Engineer: What is the target?

Analyst: It is an HPt domain-containing protein from the bacterial candidate phyla, possibly just one domain of it.

Engineer: The target sequence is: MDYDLSSLEELFGKDSDDFKDILKSFIVDYDQRYPLLEKAVKERDFEQISKLAHAFKSVVGNFNLQELIEISKKIEYFGKNRILNDEESTLDALFIQFSEKIKDFRKYIENRYDLK

The starting minibinder is: SMLSAAELLERLREKAREKAVREGLSDEEMEEYLRNHFGGLMEWLEARAEAERRRASGEDPEEAQ

Predicted complex (target, then binder):
Amino acid sequence: MDYDLSSLEELFGKDSDDFKDILKSFIVDYDQRYPLLEKAVKERDFEQISKLAHAFKSVVGNFNLQELIEISKKIEYFGKNRILNDEESTLDALFIQFSEKIKDFRKYIENRYDLK
Amino acid sequence: SMLSAAELLERLREKAREKAVREGLSDEEMEEYLRNHFGGLMEWLEARAEAERRRASGEDPEEAQ
Repeated sequence: MDYDLSSLEELFGKDSDDFKDILKSFIVDYDQRYPLLEKAVKERDFEQISKLAHAFKSVVGNFNLQELIEISKKIEYFGKNRILNDEESTLDALFIQFSEKIKDFRKYIENRYDLK
Repeated sequence: SMLSAAELLERLREKAREKAVREGLSDEEMEEYLRNHFGGLMEWLEARAEAERRRASGEDPEEAQ
């Protein structure tokens, strides 16, 4: 797994406090927003699903996480249209895929840059 | 202590300006660089900064979406 944060590292320096604060801010946002999306999916709160997936789509876009961008787009679409499944996937399967990948990214940045 | 979203956004813009001076980029080239590499990050930080401003002014907090 190879996440590419080279643009941020180049601009700030990989050891800079500012760079680490950007990553810590993502972790804080993730910790606040992920449980809300999980709850919304469990409760089939489609308005919240679409809003939270939209927010995550923006956030993951800034880290060049193309697969997460696409999954977030699909979850947002399911929320906007009140869909539980289509011929390719289900909302629950999409959320499981999202959950695994976003948790992996969170662990990756925390470990690689020694964030606490 | 961690910088606020508004402070981080200013730091990102400051670093971009320093890069532009170093590399001889025009203002237009600098903005294109920011858009191409940090567009999502800036959008996200702007939303968080707005939420921070609303809380500081005493309004009900609203997560930027």

Where does it sit?

Analyst: On a helical surface where the target's hydrophobic Leu8, Leu11, Phe12, Ile22, Phe26 and Val59 lie among polar residues, including Asp18, Asp21, Asp29 and Asn62. All structures and binding changes here are computed, and none is confirmed by measurement.

Engineer: Is L3K predicted to make the binder bind better?

Analyst: Yes, predicted binding goes up. In the binder's opening loop, Leu3 offers only a backbone hydrogen bond to target Asp21. Lysine keeps it and adds salt bridges to Asp18 and Asp21, so positive charge seems to suit this acidic patch. L3K is carried forward.

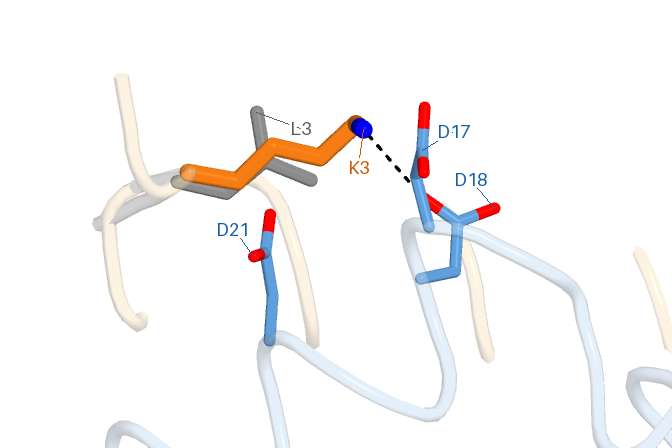
L3K near target Asp17, Asp18 and Asp21, with the old side chain gray, the new one orange and target residues blue. These views use one predicted model apiece and draw its polar contacts as dashes; the text counts only contacts that most of the models share.

Engineer: Suppose K3L+R48N+S57R were introduced. What would happen to predicted binding?

Analyst: It would probably weaken. Lys3's salt bridges go, as does the one from Arg48, in the binder's second helix, to target Asp29. Position 57 makes no lasting contact either way. The lost charge pairs are the likely cause, and the running best stands.

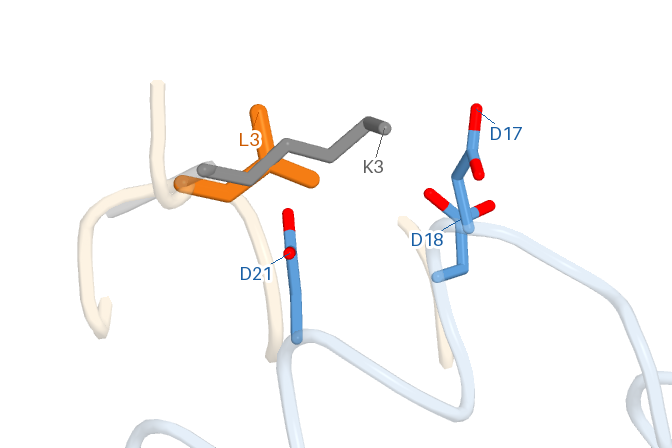
K3L beside target Asp17, Asp18 and Asp21.

Engineer: With M2A+K15R+R48I, does the modelled binder become less sticky?

Analyst: Yes, much less sticky, by prediction. Binder Met2 rests against target Asp21 and Lys24, whereas alanine only grazes Asp21, and Ile48 cannot pair with Asp29. Arg15, in the first helix, keeps lysine's contacts with target Leu11 and Phe12 and adds hydrogen bonds to their backbone. That makes the other two substitutions likelier culprits.

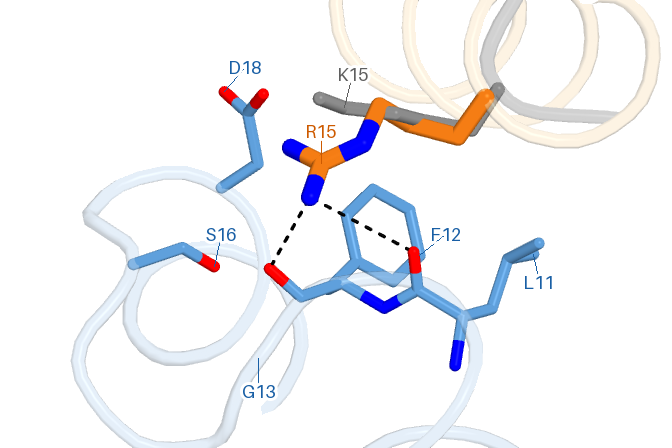
K15R near target Leu11, Phe12 and Asp18.

Engineer: After M2R+K15R+L41M, how well is it expected to bind?

Analyst: Probably about as well as before. Arg2 keeps methionine's contacts, and Arg15 adds a salt bridge to target Asp18. In the second helix, Met41 retains leucine's hold on target Ile22 and Asn62 while reaching Leu8 and Phe63. These long side chains appear tolerated together, but the extra contacts bring no clear gain, so none is kept.

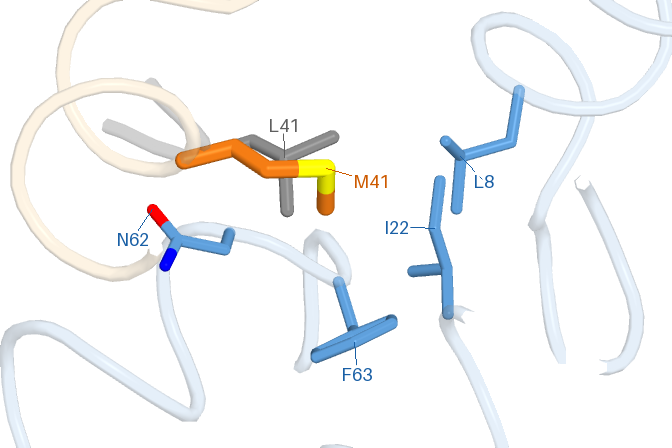
L41M among target Leu8, Ile22, Asn62 and Phe63.

Engineer: Would W44N be predicted to bind less well than the running best?

Analyst: Yes, far weaker binding is predicted. Trp44, in the second helix, spreads across target Ser25, Phe26, Asp29, Val59 and Asn62. Asparagine reaches only Asn62. A small polar group evidently cannot replace the broad ring over this partly hydrophobic surface.

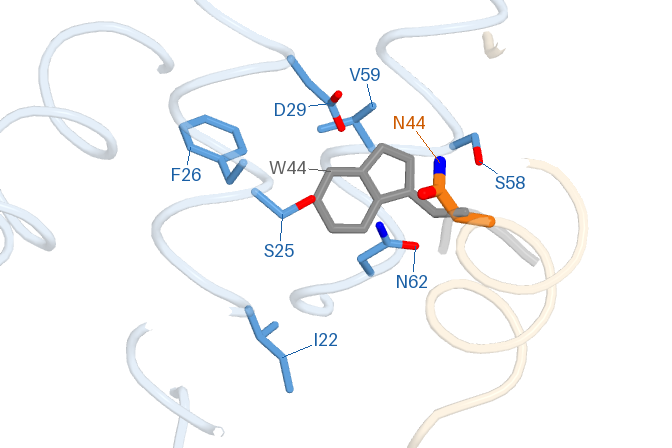
W44N with target Ser25, Phe26, Asp29, Val59 and Asn62.

Engineer: Label F38R+L41E+R48Q as gain, loss or neutral.

Analyst: A large predicted loss. The variant has no reliable placement on the target, so its contacts are unknown. In the running best, Phe38 of the second helix lies against target Ser7, Leu8 and Leu11, and Leu41 against Ile22. Putting charges at both hydrophobic contacts while removing Arg48's charge plausibly undoes the fit.

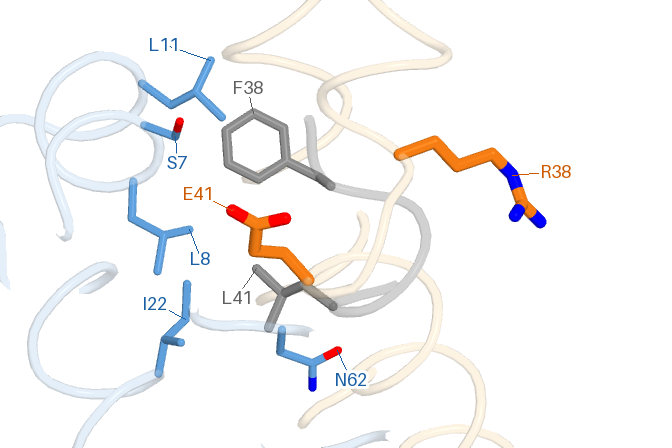
L41E and F38R with target Ser7, Leu8, Leu11, Ile22 and Asn62.

Engineer: Does L41Y improve computed binding?

Analyst: No, it is predicted to bind far worse. Tyrosine touches target Asn62 and Phe63 but loses leucine's contact with Ile22 and its backbone hydrogen bond to Asn62. Since flexible methionine seems tolerated, the rigid, bulky ring is probably a poor fit.

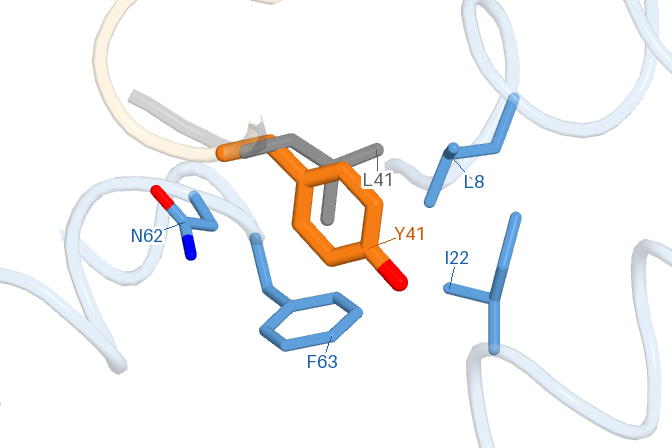
L41Y near target Ile22, Asn62 and Phe63.

Engineer: What would R11K+Y33S+F38Q do to predicted binding?

Analyst: It would probably weaken. In the first helix, Lys11 still touches target Asp18 but lacks arginine's salt bridge. Ser33 gives up a marginal contact with target Leu11. Gln38 stays against target Leu8 and hydrogen-bonds to Ser7, but leaves Leu11, while binder His37 loses its own bond to Ser7. Several of these losses could contribute.

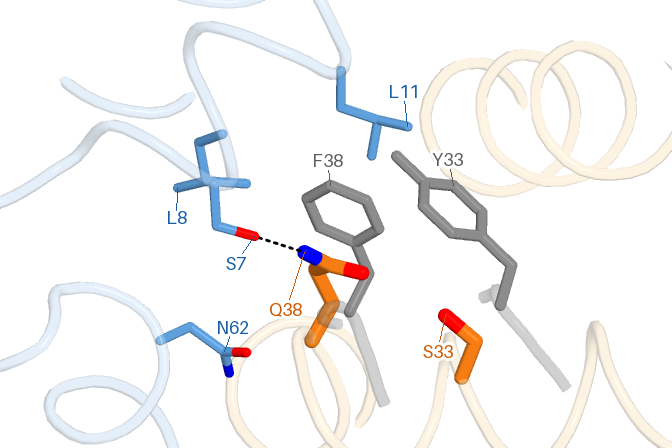
F38Q and Y33S near target Ser7, Leu8 and Leu11.

Engineer: With E63L+A64P+Q65D, is the binder expected to be less sticky?

Analyst: No, it is predicted to be stickier. These tail residues previously have no stable hold on the target. Now Leu63 lies against target Gln32 and Arg33, and Pro64's backbone hydrogen-bonds to Arg33, while Asp65 stays free. The tail seems to extend the interface, perhaps stiffened by proline. All three are carried forward, with no single one proven responsible.

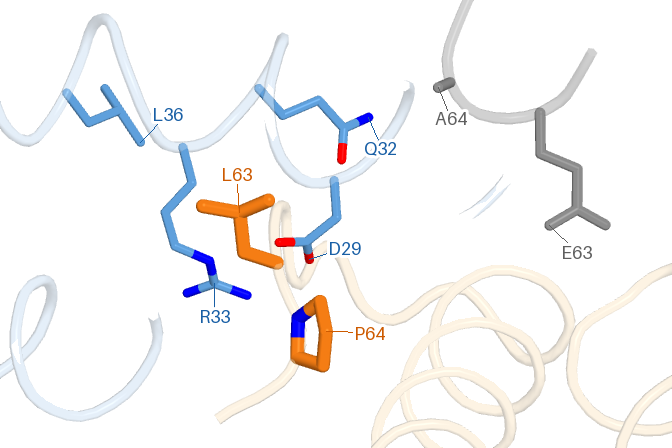
E63L and A64P near target Gln32 and Arg33, with the old binder laid onto the new pose.

Engineer: After L8I+L41A+E62F, how well is it predicted to bind?

Analyst: Probably far less well. In the binder's first helix, Ile8 keeps leucine's contacts with target Asp21 and Ile22 but loses Asp18. Ala41 no longer reaches Ile22, and binder Lys3 loosens its hold too. Binder position 62 only brushes target Gln32 either way. Thinner packing at positions 8 and 41 is a plausible cause.

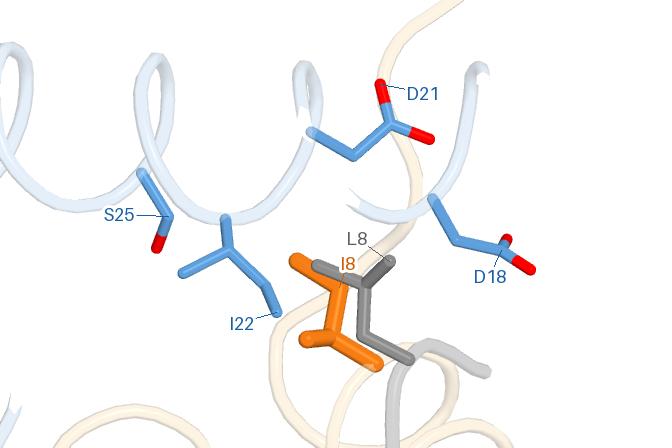
L8I beside target Asp18, Asp21 and Ile22.

Engineer: Is weaker binding predicted for R11H+L41Q+P64Y?

Analyst: Yes, much weaker binding is expected, with no dependable pose to inspect. The substitutions replace the arginine paired with target Asp18, the leucine against Ile22 and the proline bonded to Arg33. Histidine is short and mostly uncharged, and glutamine is polar, but the blame cannot be apportioned.

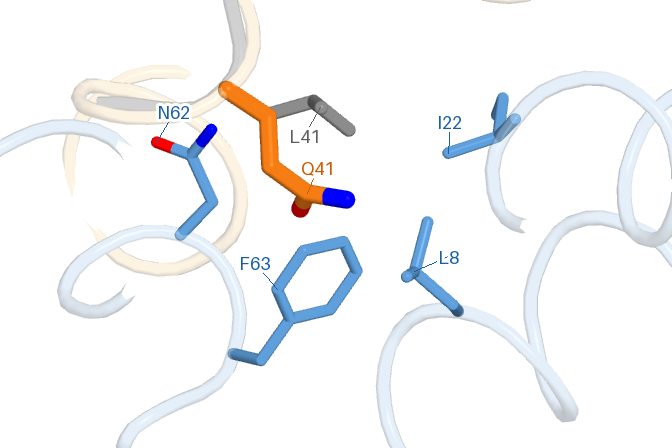
L41Q near target Ile22 and Asn62, with the variant laid onto the earlier design's pose.

Engineer: Is F38D a gain, a loss or neutral?

Analyst: A large predicted loss. Phenylalanine covers target Ser7, Leu8 and Leu11, whereas aspartate scarcely reaches Leu8 and Asn62. Binder His37 loses its bond to Ser7, and binder Glu23 ends up near the like charge of target Glu10. A short, charged side chain likely suits this leucine patch poorly.

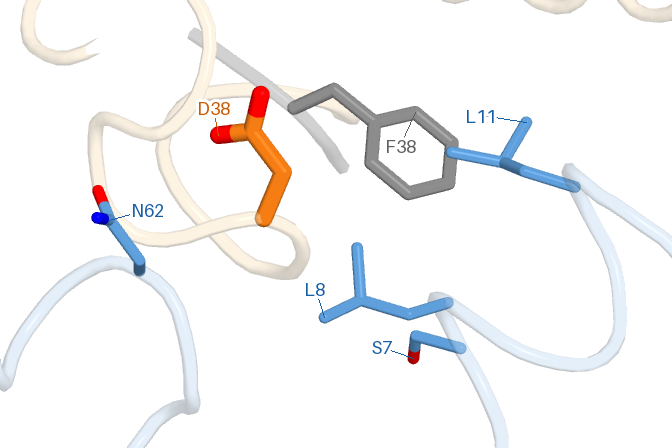
F38D near target Ser7, Leu8, Leu11 and Asn62.

Engineer: Is L12V+Y33H+L63E expected to make it bind better?

Analyst: No, predicted binding is far worse. Binder Val12 still touches target Phe12, as leucine does, but His33 drops the faint contact with target Leu11, and Glu63 lets go of Gln32 and Arg33. Binder His37's bond to Ser7 also disappears. The result is consistent with a useful tail contact, though it does not isolate it.

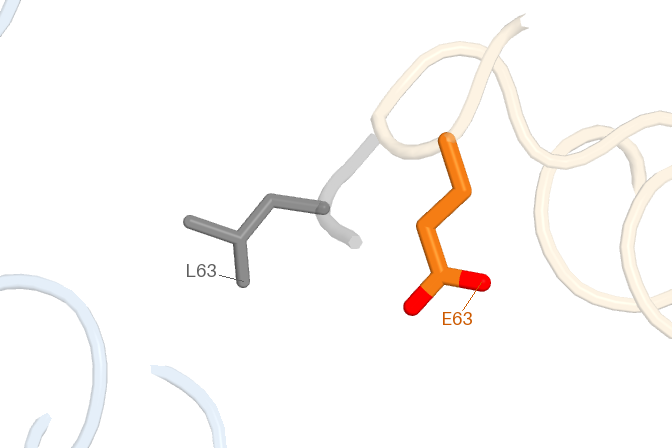
L63E, with the old binder laid onto the new pose and no target residue close enough to be drawn.

Engineer: Suppose A5S+N36E+G40S were introduced. What then?

Analyst: Binding is predicted to improve. Gly40, in the second helix, hardly meets target Asn62, while serine's small polar side chain comes with a hydrogen bond to it. Positions 5 and 36 stay off the target. The new bond is the obvious explanation, although indirect effects from the others remain possible. All three join the running best.

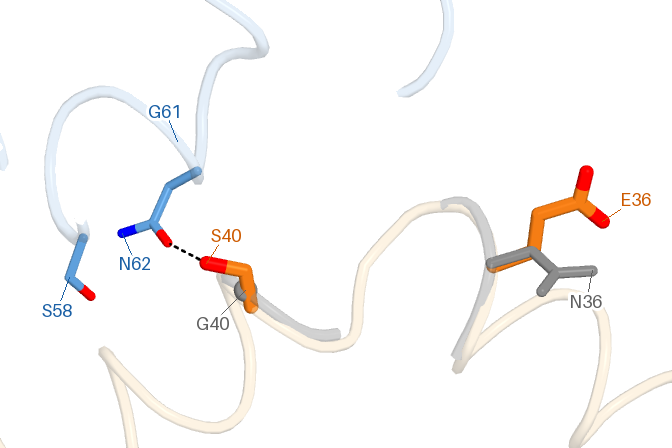
G40S and N36E with target Ser58, Gly61 and Asn62.

Engineer: With F38L, does the modelled binder become less sticky?

Analyst: Yes, less sticky, by prediction. Leucine only skims target Leu8 and Leu11, where phenylalanine sits snugly and also meets Ser7. Binder Leu41 picks up a contact with target Leu8, apparently too little to compensate. Hydrophobicity alone seems insufficient here without the ring's size and shape.

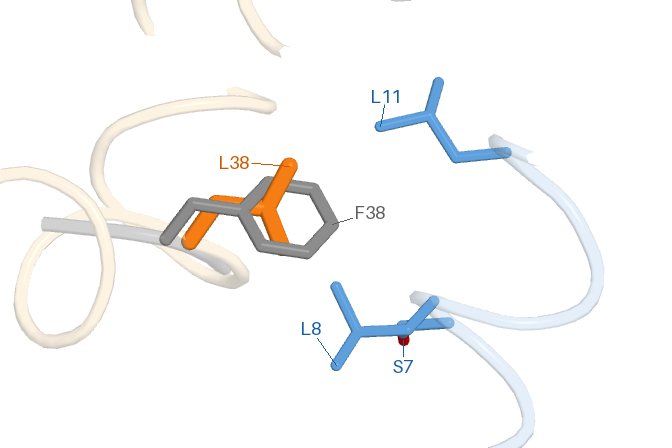
F38L facing target Ser7, Leu8 and Leu11.

Engineer: After S40A+L41Q+R48M, how well is it expected to bind?

Analyst: Probably far less well. Ala40 loses the hydrogen bond to target Asn62. Gln41 bonds to Asn62's backbone but abandons Ile22, and Met48 cannot form the salt bridge to Asp29. Binder Trp44 also slips off target Val59. Polar and hydrophobic contacts fail together, so no one substitution can be blamed.

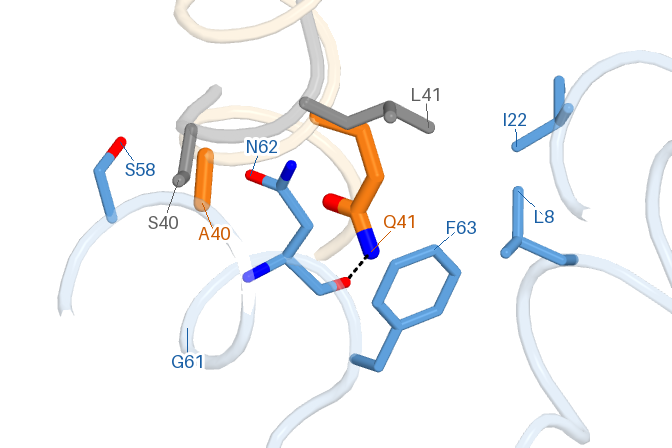
L41Q and S40A near target Ile22, Gly61 and Asn62.

Engineer: Would V21A be expected to bind less well than the running best?

Analyst: No, comparable binding is predicted. Neither valine nor alanine at this position in the first helix engages the target, which probably explains the indifference. The running best keeps Val21.

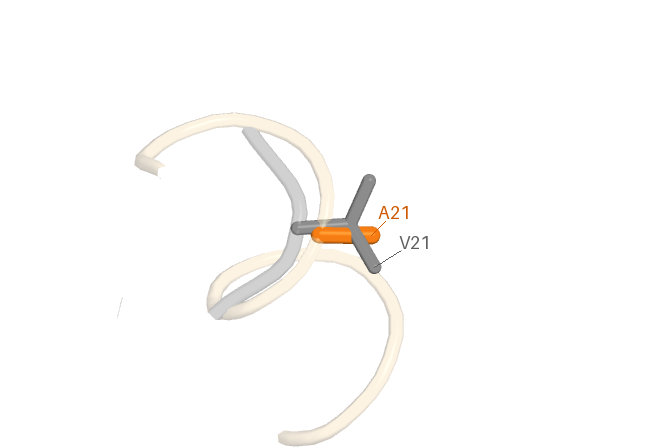
V21A, with no target residue close enough to be drawn.

Engineer: Which design comes out best overall?

Analyst: The one carrying L3K+A5S+N36E+G40S+E63L+A64P+Q65D, which is predicted to bind far better than the start, with a confidently modelled interface.

Its sequence is: SMKSSAELLERLREKAREKAVREGLSDEEMEEYLREHFGSLMEWLEARAEAERRRASGEDPELPD

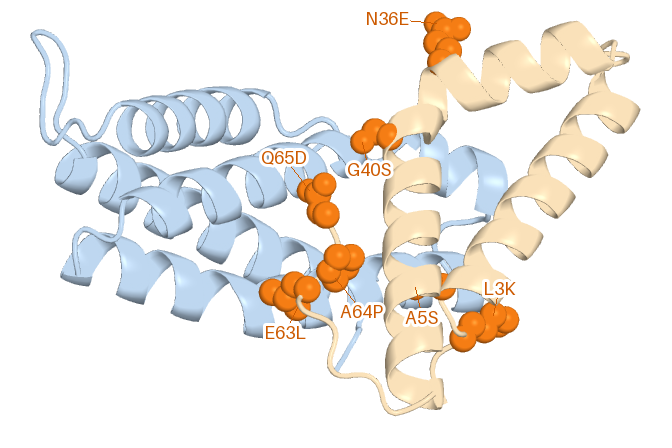
The whole final complex, with the target pale blue, the binder pale orange and side chains that differ from the start as orange spheres.

Engineer: What does this target want from a binder?

Analyst: The predictions favor a hydrophobic core on the second helix: Phe38 over target Leu8 and Leu11, leucine or perhaps methionine at 41 against Ile22, and Trp44 across Phe26 and Val59. Around it, they favor positive charges facing the target's aspartates, most clearly Lys3 by Asp18 and Asp21. Evidence from combined substitutions also supports Arg11 by Asp18, Arg48 by Asp29, Ser40 bonding to Asn62, and Leu63 and Pro64 along Gln32 and Arg33. They disfavor smaller, polar or charged replacements in the core, tyrosine at 41, and giving up those salt bridges.